Side-chain swaps in a minibinder against a phage virion morphogenesis protein

The target was a phage virion morphogenesis protein from Phascolarctobacterium.

Target sequence: MEVHGDWKKLTKVLNRLENVDFAKLHENIGEVLISTTHERFRNGRAPNGSKWKRGLKGTGQTLVQSRLLRNSITKRFSYEGVEVGTNVKYARIHQKGGTIRAKKAKFLRFKVGSRWAMKKSVKIPARPFIGISADDKQEIMRLFRETISEAMK

Starting binder: MPFVSIKIFKNNRKALKEVAKALKKLRKSKGRFPGKPITEEEIKEIAIENLEKYFEQDIKKIK

Predicted complex (target, then binder):
Amino acid sequence: MEVHGDWKKLTKVLNRLENVDFAKLHENIGEVLISTTHERFRNGRAPNGSKWKRGLKGTGQTLVQSRLLRNSITKRFSYEGVEVGTNVKYARIHQKGGTIRAKKAKFLRFKVGSRWAMKKSVKIPARPFIGISADDKQEIMRLFRETISEAMK
Amino acid sequence: MPFVSIKIFKNNRKALKEVAKALKKLRKSKGRFPGKPITEEEIKEIAIENLEKYFEQDIKKIK
């Protein structure tokens, strides 16, 4: 006698859905986003693929500051989600660009060739590093599908 | 203090509840029109597709 019906199959799948490891999914998504963010520093490219623009020498991120910023990228994750980012103070100007202004009529100093120059303000081009590219979205959906499929085994 | 981040947060409980509803409706429909029994693999596929729908909506919201 078969006691397994469509109801038993349904209940089995519903029970398997309770086992989806969303915390692990979000951990893995965080690792992907950290990795692709590091790649943007390596290649000098925004999440949309655009090449970062060159800024004035001495007014933008130094090589050391860029490495410190890259190395500061971390993740926090839980069942509810994931956040990837940084609290380094110059992260916002790197990401969005903007204008840096001298305080109290002082001047910003920077090099032009072998000489120092002074200005009241300097425009910094945006060099986005945080974001989700089209490729990132595809990889996130692949991770999701893999995580759900694992729970269904 | 300056902070730059990207967040992906989802209402996973709601998504699971909606999938459960979709599966229960499917069972009810199949019972009305007997034919080939639904397989476990078909149920899994429907569950995966419904969960993907909810997560795609969340991913699309990210700029």

All the complexes described here were modelled, and the binding outcomes drawn from them are predictions rather than measurements.

The first candidate was Ile6→Val + Phe9→Tyr, in the binder's strand. Ile6 packed against target Ile130 and Ile132 and shared a backbone hydrogen bond with Val84, while Phe9 lay against target Glu80 and Gly81. It scored level with the starting design, which remained the running best. Both new residues kept those contacts, as might be expected of such conservative swaps.

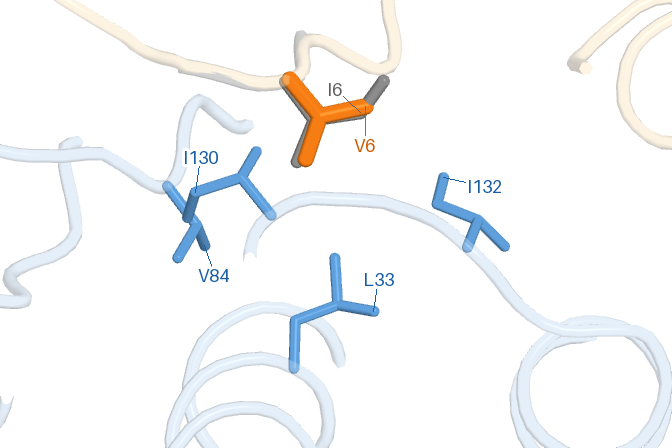
Ile6→Val near target Val84, Ile130 and Ile132, with the old side chain gray, the new one orange and target residues blue. Each close-up shows one of several predicted models, with close polar atoms joined by dashes; the text follows the consensus of the predictions, so the two can differ.

Ile6→Val + Lys7→Pro also changed the strand, where Lys7 rested on target Glu83. This candidate scored below the running best. Val6 kept its backbone bond, but Pro7 only grazed target Val82 and Glu83. Since Val6 had been tolerated before, proline was the likelier cause: it lacks an amide hydrogen and fits poorly within a paired strand.

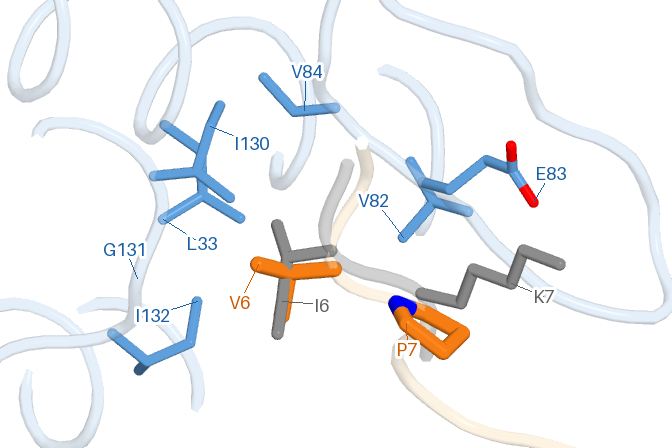
Ile6→Val + Lys7→Pro near target Val82, Glu83, Val84 and Ile130.

In Ser5→Pro + Leu23→Phe, the strand serine had hydrogen-bonded to target Glu83, and the leucine, in the binder's first helix, had touched target Leu10 and Leu14. The pair scored above the start and became the running best. The binder shifted, with Pro5 packing on Glu83 and Phe23 on Leu14. Proline may have stiffened the start of the strand, or the aromatic ring may have suited the leucine surface, but neither swap was tested alone.

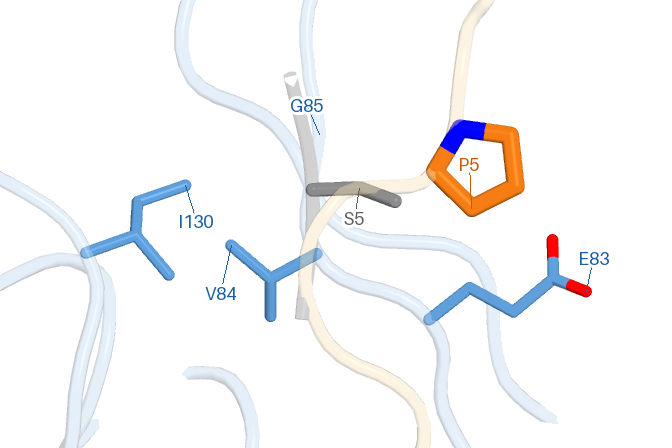
Ser5→Pro near target Glu83, Val84 and Gly85.

Lys63→Asn altered the binder's C-terminal residue, whose backbone had hydrogen-bonded to target Lys96. It scored above the running best and was carried forward. Asn63 bonded to the backbone of target Ile132, while binder Lys7 gained hydrogen bonds to target Thr37 and the Gly131 backbone, despite approaching the like-charged Arg40. The short amide may have anchored the tail and helped settle the strand.

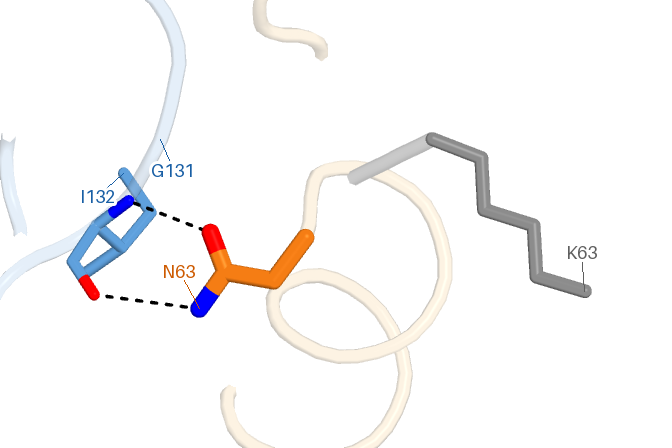
Lys63→Asn near target Gly131 and Ile132, with the old binder laid onto the new pose.

Near the opposite terminus, Pro2→Ile replaced a loop residue that only brushed target Thr86 and Asn87. The candidate scored far below the running best. Ile2 made a backbone bond with Thr86 and packed on target Gln95, but the binder took a different pose. Replacing proline frees an amide hydrogen, which may have encouraged a less favorable strand pairing.

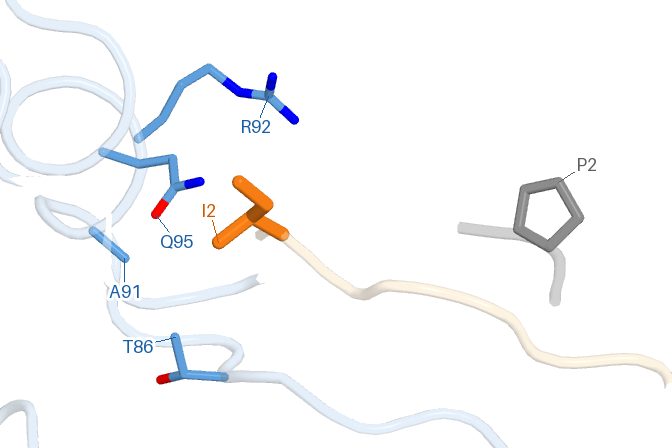
Pro2→Ile near target Thr86 and Gln95, with the old binder laid onto the new pose.

Gly35→Glu fell in the loop between the binder's helices, where the glycine had no lasting contact with the target. It scored far below the running best. Glu35 made no steady contact either, yet the pose shifted, and binder Phe3 left target Arg76 and Glu83 for Ala91 and Arg92. Local contacts do not explain this; the loop may need a backbone conformation that favors glycine.

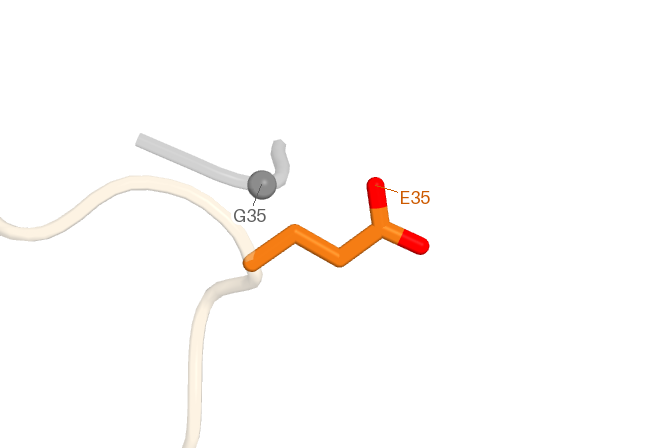
Gly35→Glu, with the old binder laid onto the new pose and no target residue close enough to draw.

Phe33→Leu + Ile38→Val lay in the same loop. Phe33 had no steady target contact, and Ile38 just reached target Val3 and His4. Together the swaps scored far below the running best. Val38 gained backbone hydrogen bonds to target Asp6 and Lys9, but the pose moved and binder Val4 lost its backbone bond to target Thr86. Smaller side chains may have loosened the binder's own packing.

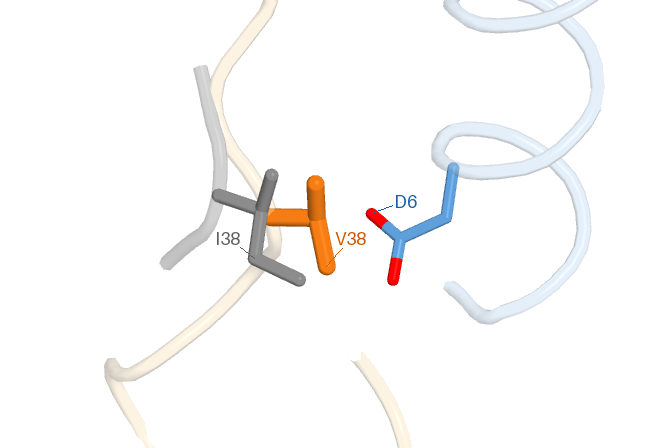
Ile38→Val near target Asp6, with the old binder laid onto the new pose.

Arg27→Gln + Phe55→Ile changed one residue in each helix. Arg27 packed on target Trp7 and Leu10 and hydrogen-bonded to Thr11; Phe55 lay against target Lys137, Ile140 and Phe144. The result scored below the running best. Gln27 kept Trp7 and Thr11, while Ile55 lost Lys137. Isoleucine may have covered this largely nonpolar patch less fully than the ring, although both swaps could have contributed.

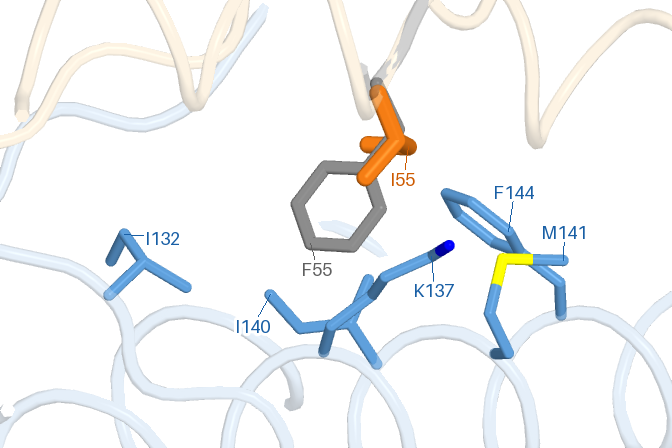
Phe55→Ile near target Lys137, Ile140 and Phe144.

Arg27→Lys + Ile48→Lys paired another swap of that arginine with one in the second helix, where Ile48 packed on target Arg145 and Ile148. This too scored below the running best. In a shifted pose, Lys27 touched target Val3 and Trp7 but lost the Thr11 bond. Lys48 kept Ile148 and bonded to target Ser149. The lost bond, or a new positive charge near Arg145, could account for the decline.

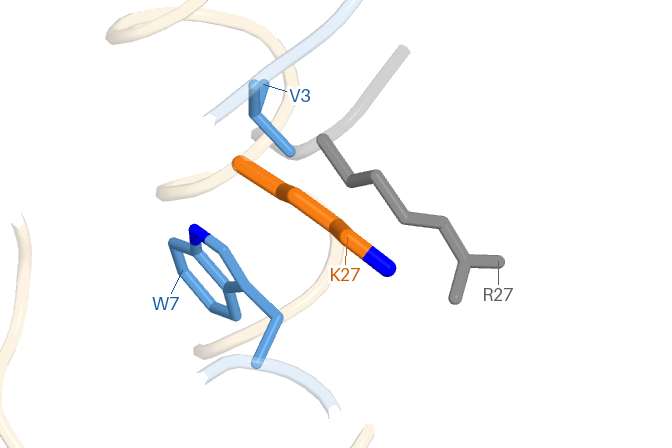
Arg27→Lys near target Val3 and Trp7, with the old binder laid onto the new pose.

Lys44→Arg + Phe55→Val combined a further swap of Phe55 with one at Lys44, a second-helix residue that packed on target Ile148 and hydrogen-bonded to Ser149. The candidate scored far below the running best. Arg44 reached target Met152 but gave up the Ser149 bond, and Val55 retained only target Phe144. Valine was probably too small for the patch, though its share of the loss was not isolated.

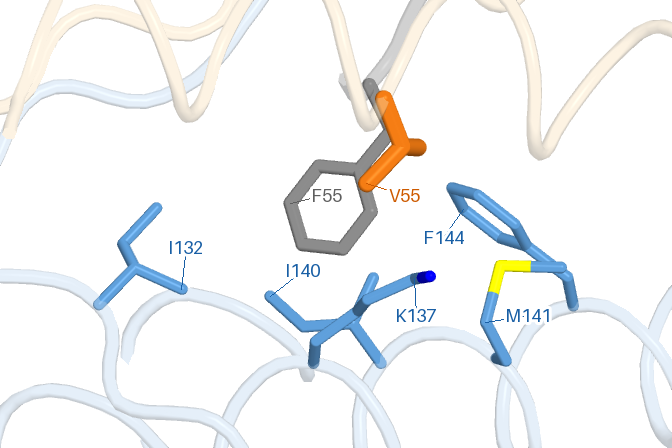
Phe55→Val near target Lys137, Ile140 and Phe144.

Next came Lys7→Pro + Lys10→Glu. Lys7 now hydrogen-bonded to target Thr37 and the backbones of Val84 and Gly131, and Lys10, just past the strand, formed a salt bridge with target Glu83. The combination scored below the running best. Both replacements lost those bonds and made only glancing contact. Proline probably disrupted strand pairing again, and glutamate was a poor match for the acidic target residues Glu80 and Glu83.

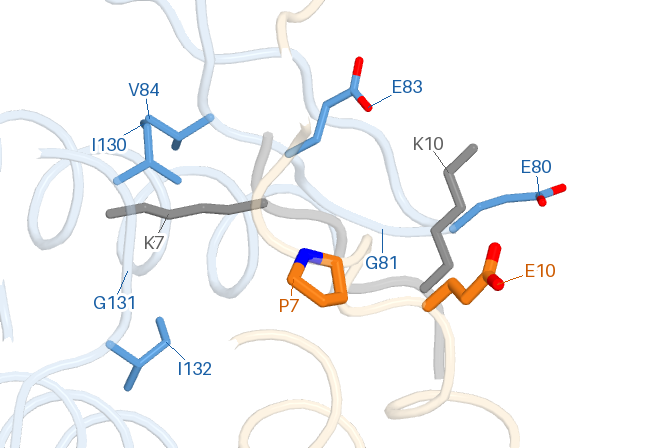
Lys7→Pro + Lys10→Glu near target Glu80, Glu83, Val84 and Gly131.

Arg27→Gln was then tried alone, at the position facing target Trp7, Leu10 and Thr11. It scored level with the running best and was not kept. Glutamine preserved the packing and the hydrogen bond. This suggested that Phe55→Ile had been responsible for the earlier drop when the two were combined.

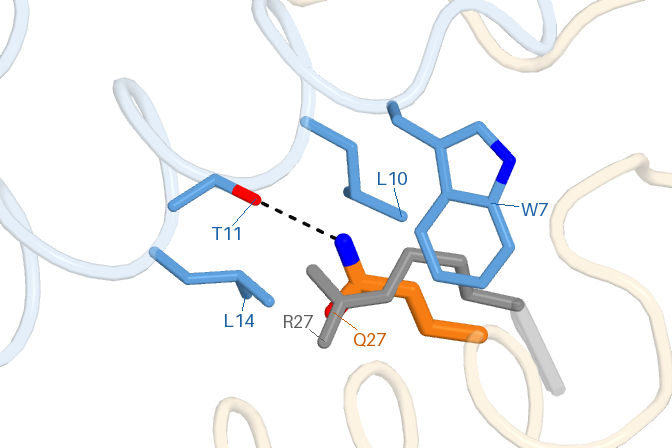
Arg27→Gln near target Trp7, Leu10 and Thr11.

Arg27→Glu reversed the charge facing those same residues. Again the candidate scored about even with the running best, which stood. Glu27 lost target Leu10 but kept Trp7 and the Thr11 bond. The position seemed to call for a polar group able to reach the threonine, with little regard for charge.

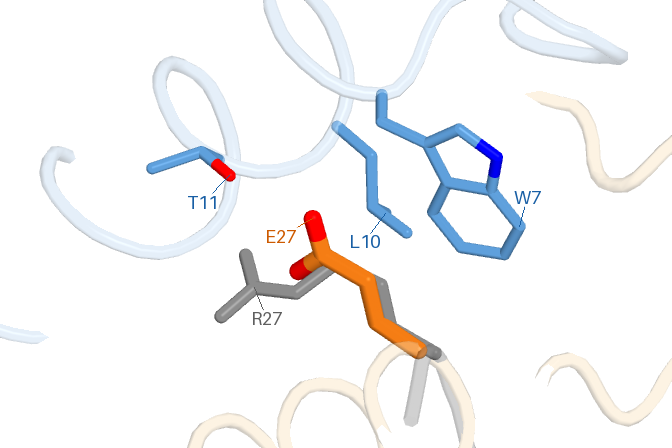
Arg27→Glu near target Trp7, Leu10 and Thr11.

Asn12→Phe changed a first-helix residue that packed on target Phe22, Leu25 and Phe144 and hydrogen-bonded to His26. It scored neither above nor below the running best and was set aside. The ring packed on target Phe22, His26, Ile29 and Phe144, so added nonpolar contact may have offset the lost hydrogen bond.

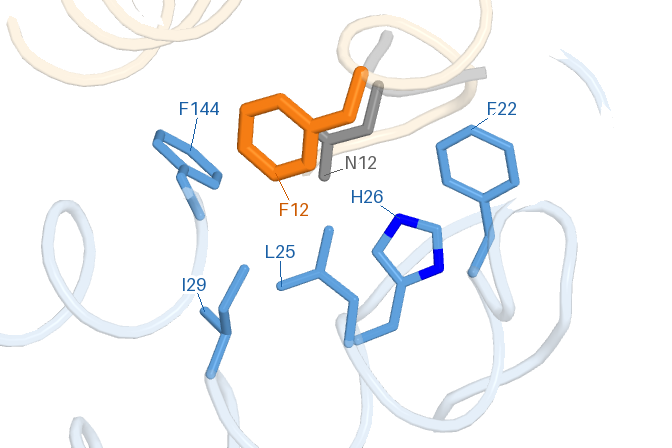
Asn12→Phe near target Phe22, His26, Ile29 and Phe144.

Phe23→Tyr added a hydroxyl to the ring lying against target Leu14. The swap scored on a par with the running best and was not adopted. Tyr23 made the same contact and formed no hydrogen bond with the target, suggesting that the ring did the work.

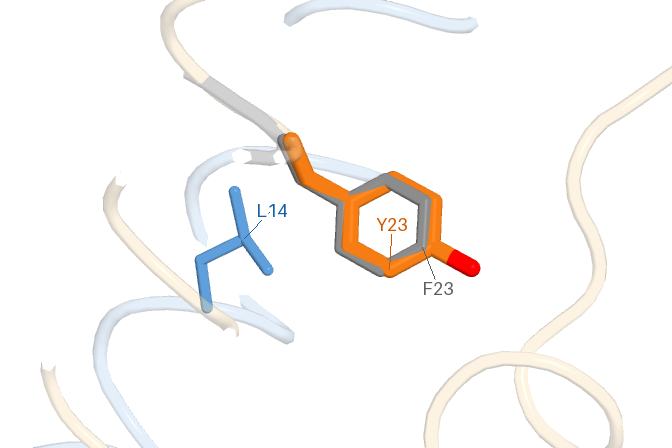
Phe23→Tyr near target Leu14.

In Pro37→Ala + Phe55→Tyr, the loop proline had packed on target His4, and Phe55 on target Lys137, Ile140 and Phe144. The pair scored below the running best. Tyr55 kept those partners, while Ala37 scarcely reached His4, and binder Lys7 lost its bond to target Thr37. A looser loop or an awkwardly placed hydroxyl might each have been the cause.

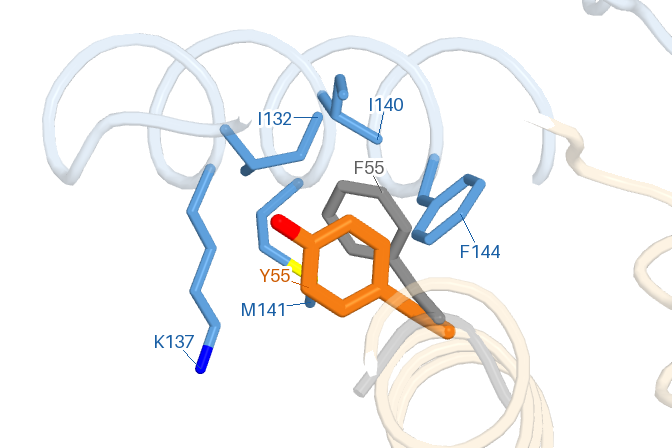
Phe55→Tyr near target Lys137, Ile140 and Phe144.

Pro34→Glu + Ile38→Met returned to the loop, where Pro34 had no steady target contact and Ile38 lightly touched target Val3 and His4. It scored far below the running best. Glu34 found no steady partner, and Met38 made backbone bonds to target Asp6 and Lys9 in a shifted pose. As with Val38, new bonds accompanied a poorer prediction, perhaps because the loop no longer held the binder in shape.

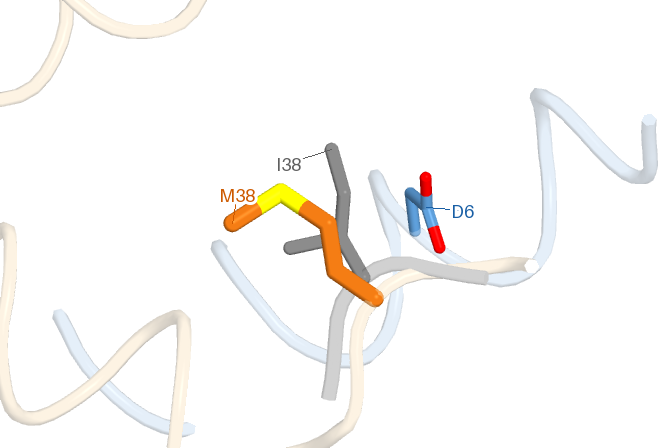
Ile38→Met near target Asp6, with the old binder laid onto the new pose.

Pro5→Leu + Ile62→Phe replaced the strand proline on target Glu83 and the second-helix isoleucine on target Gly131 and Ile132. This candidate scored below the running best. Leu5 lay instead against target Gln95 and Ile130, Phe62 also moved to Ile130, and binder Phe3 lost target Glu83 and Val84. The larger side chains may have displaced the strand, but their effects could not be separated.

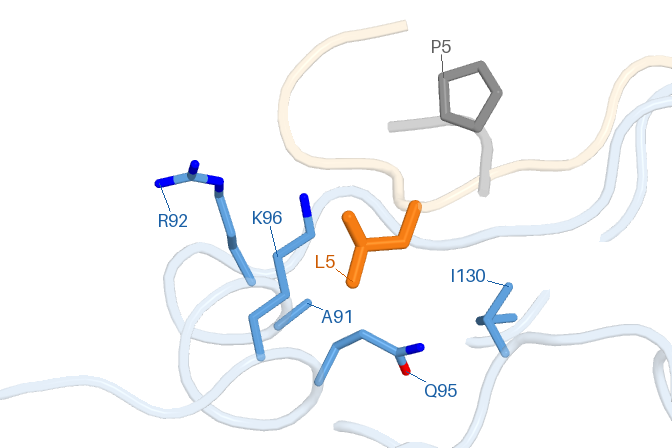
Pro5→Leu near target Gln95 and Ile130, with the old binder laid onto the new pose.

The best design overall carried Ser5→Pro + Leu23→Phe + Lys63→Asn. It scored far above the starting design, and its interface was predicted with confidence.

Final binder: MPFVPIKIFKNNRKALKEVAKAFKKLRKSKGRFPGKPITEEEIKEIAIENLEKYFEQDIKKIN

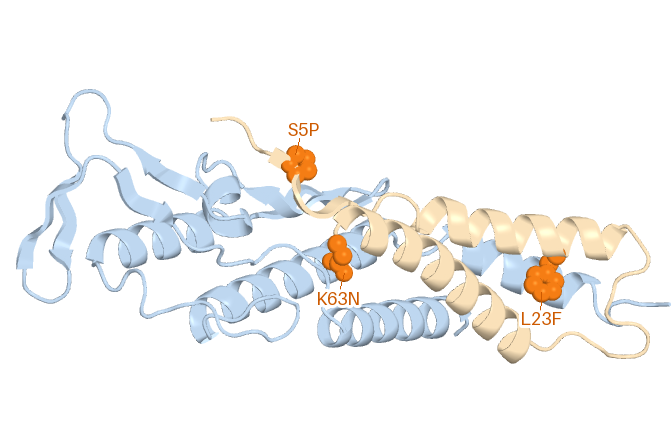
The final complex, with the target pale blue, the binder pale orange and the side chains that differ from the start as orange spheres.

For this target, the predictions favored a binder strand paired with target Val82, Val84 and Thr86, through the backbones of binder Val4, Ile6, Lys7 and Phe9. The best design placed Pro5 and a positive Lys10 against target Glu83, and a short amide at position 63 by the target Ile132 backbone. Along the first helix, position 12 accepted asparagine or phenylalanine, position 23 either phenylalanine or tyrosine against target Leu14, and position 27 arginine, glutamine or glutamate bonded to target Thr11. The second helix supplied nonpolar packing, with Ile48, Leu51 and Phe55 covering target Ile140, Phe144 and Ile148, while binder Glu52 and Glu56 paired with target Lys137.

The predictions argued against proline at binder position 7, smaller side chains at 55, and replacing Pro2 or Gly35. Every candidate that altered the loop from 33 to 38 scored lower, even when it gained hydrogen bonds, so residues with little target contact also appeared worth preserving.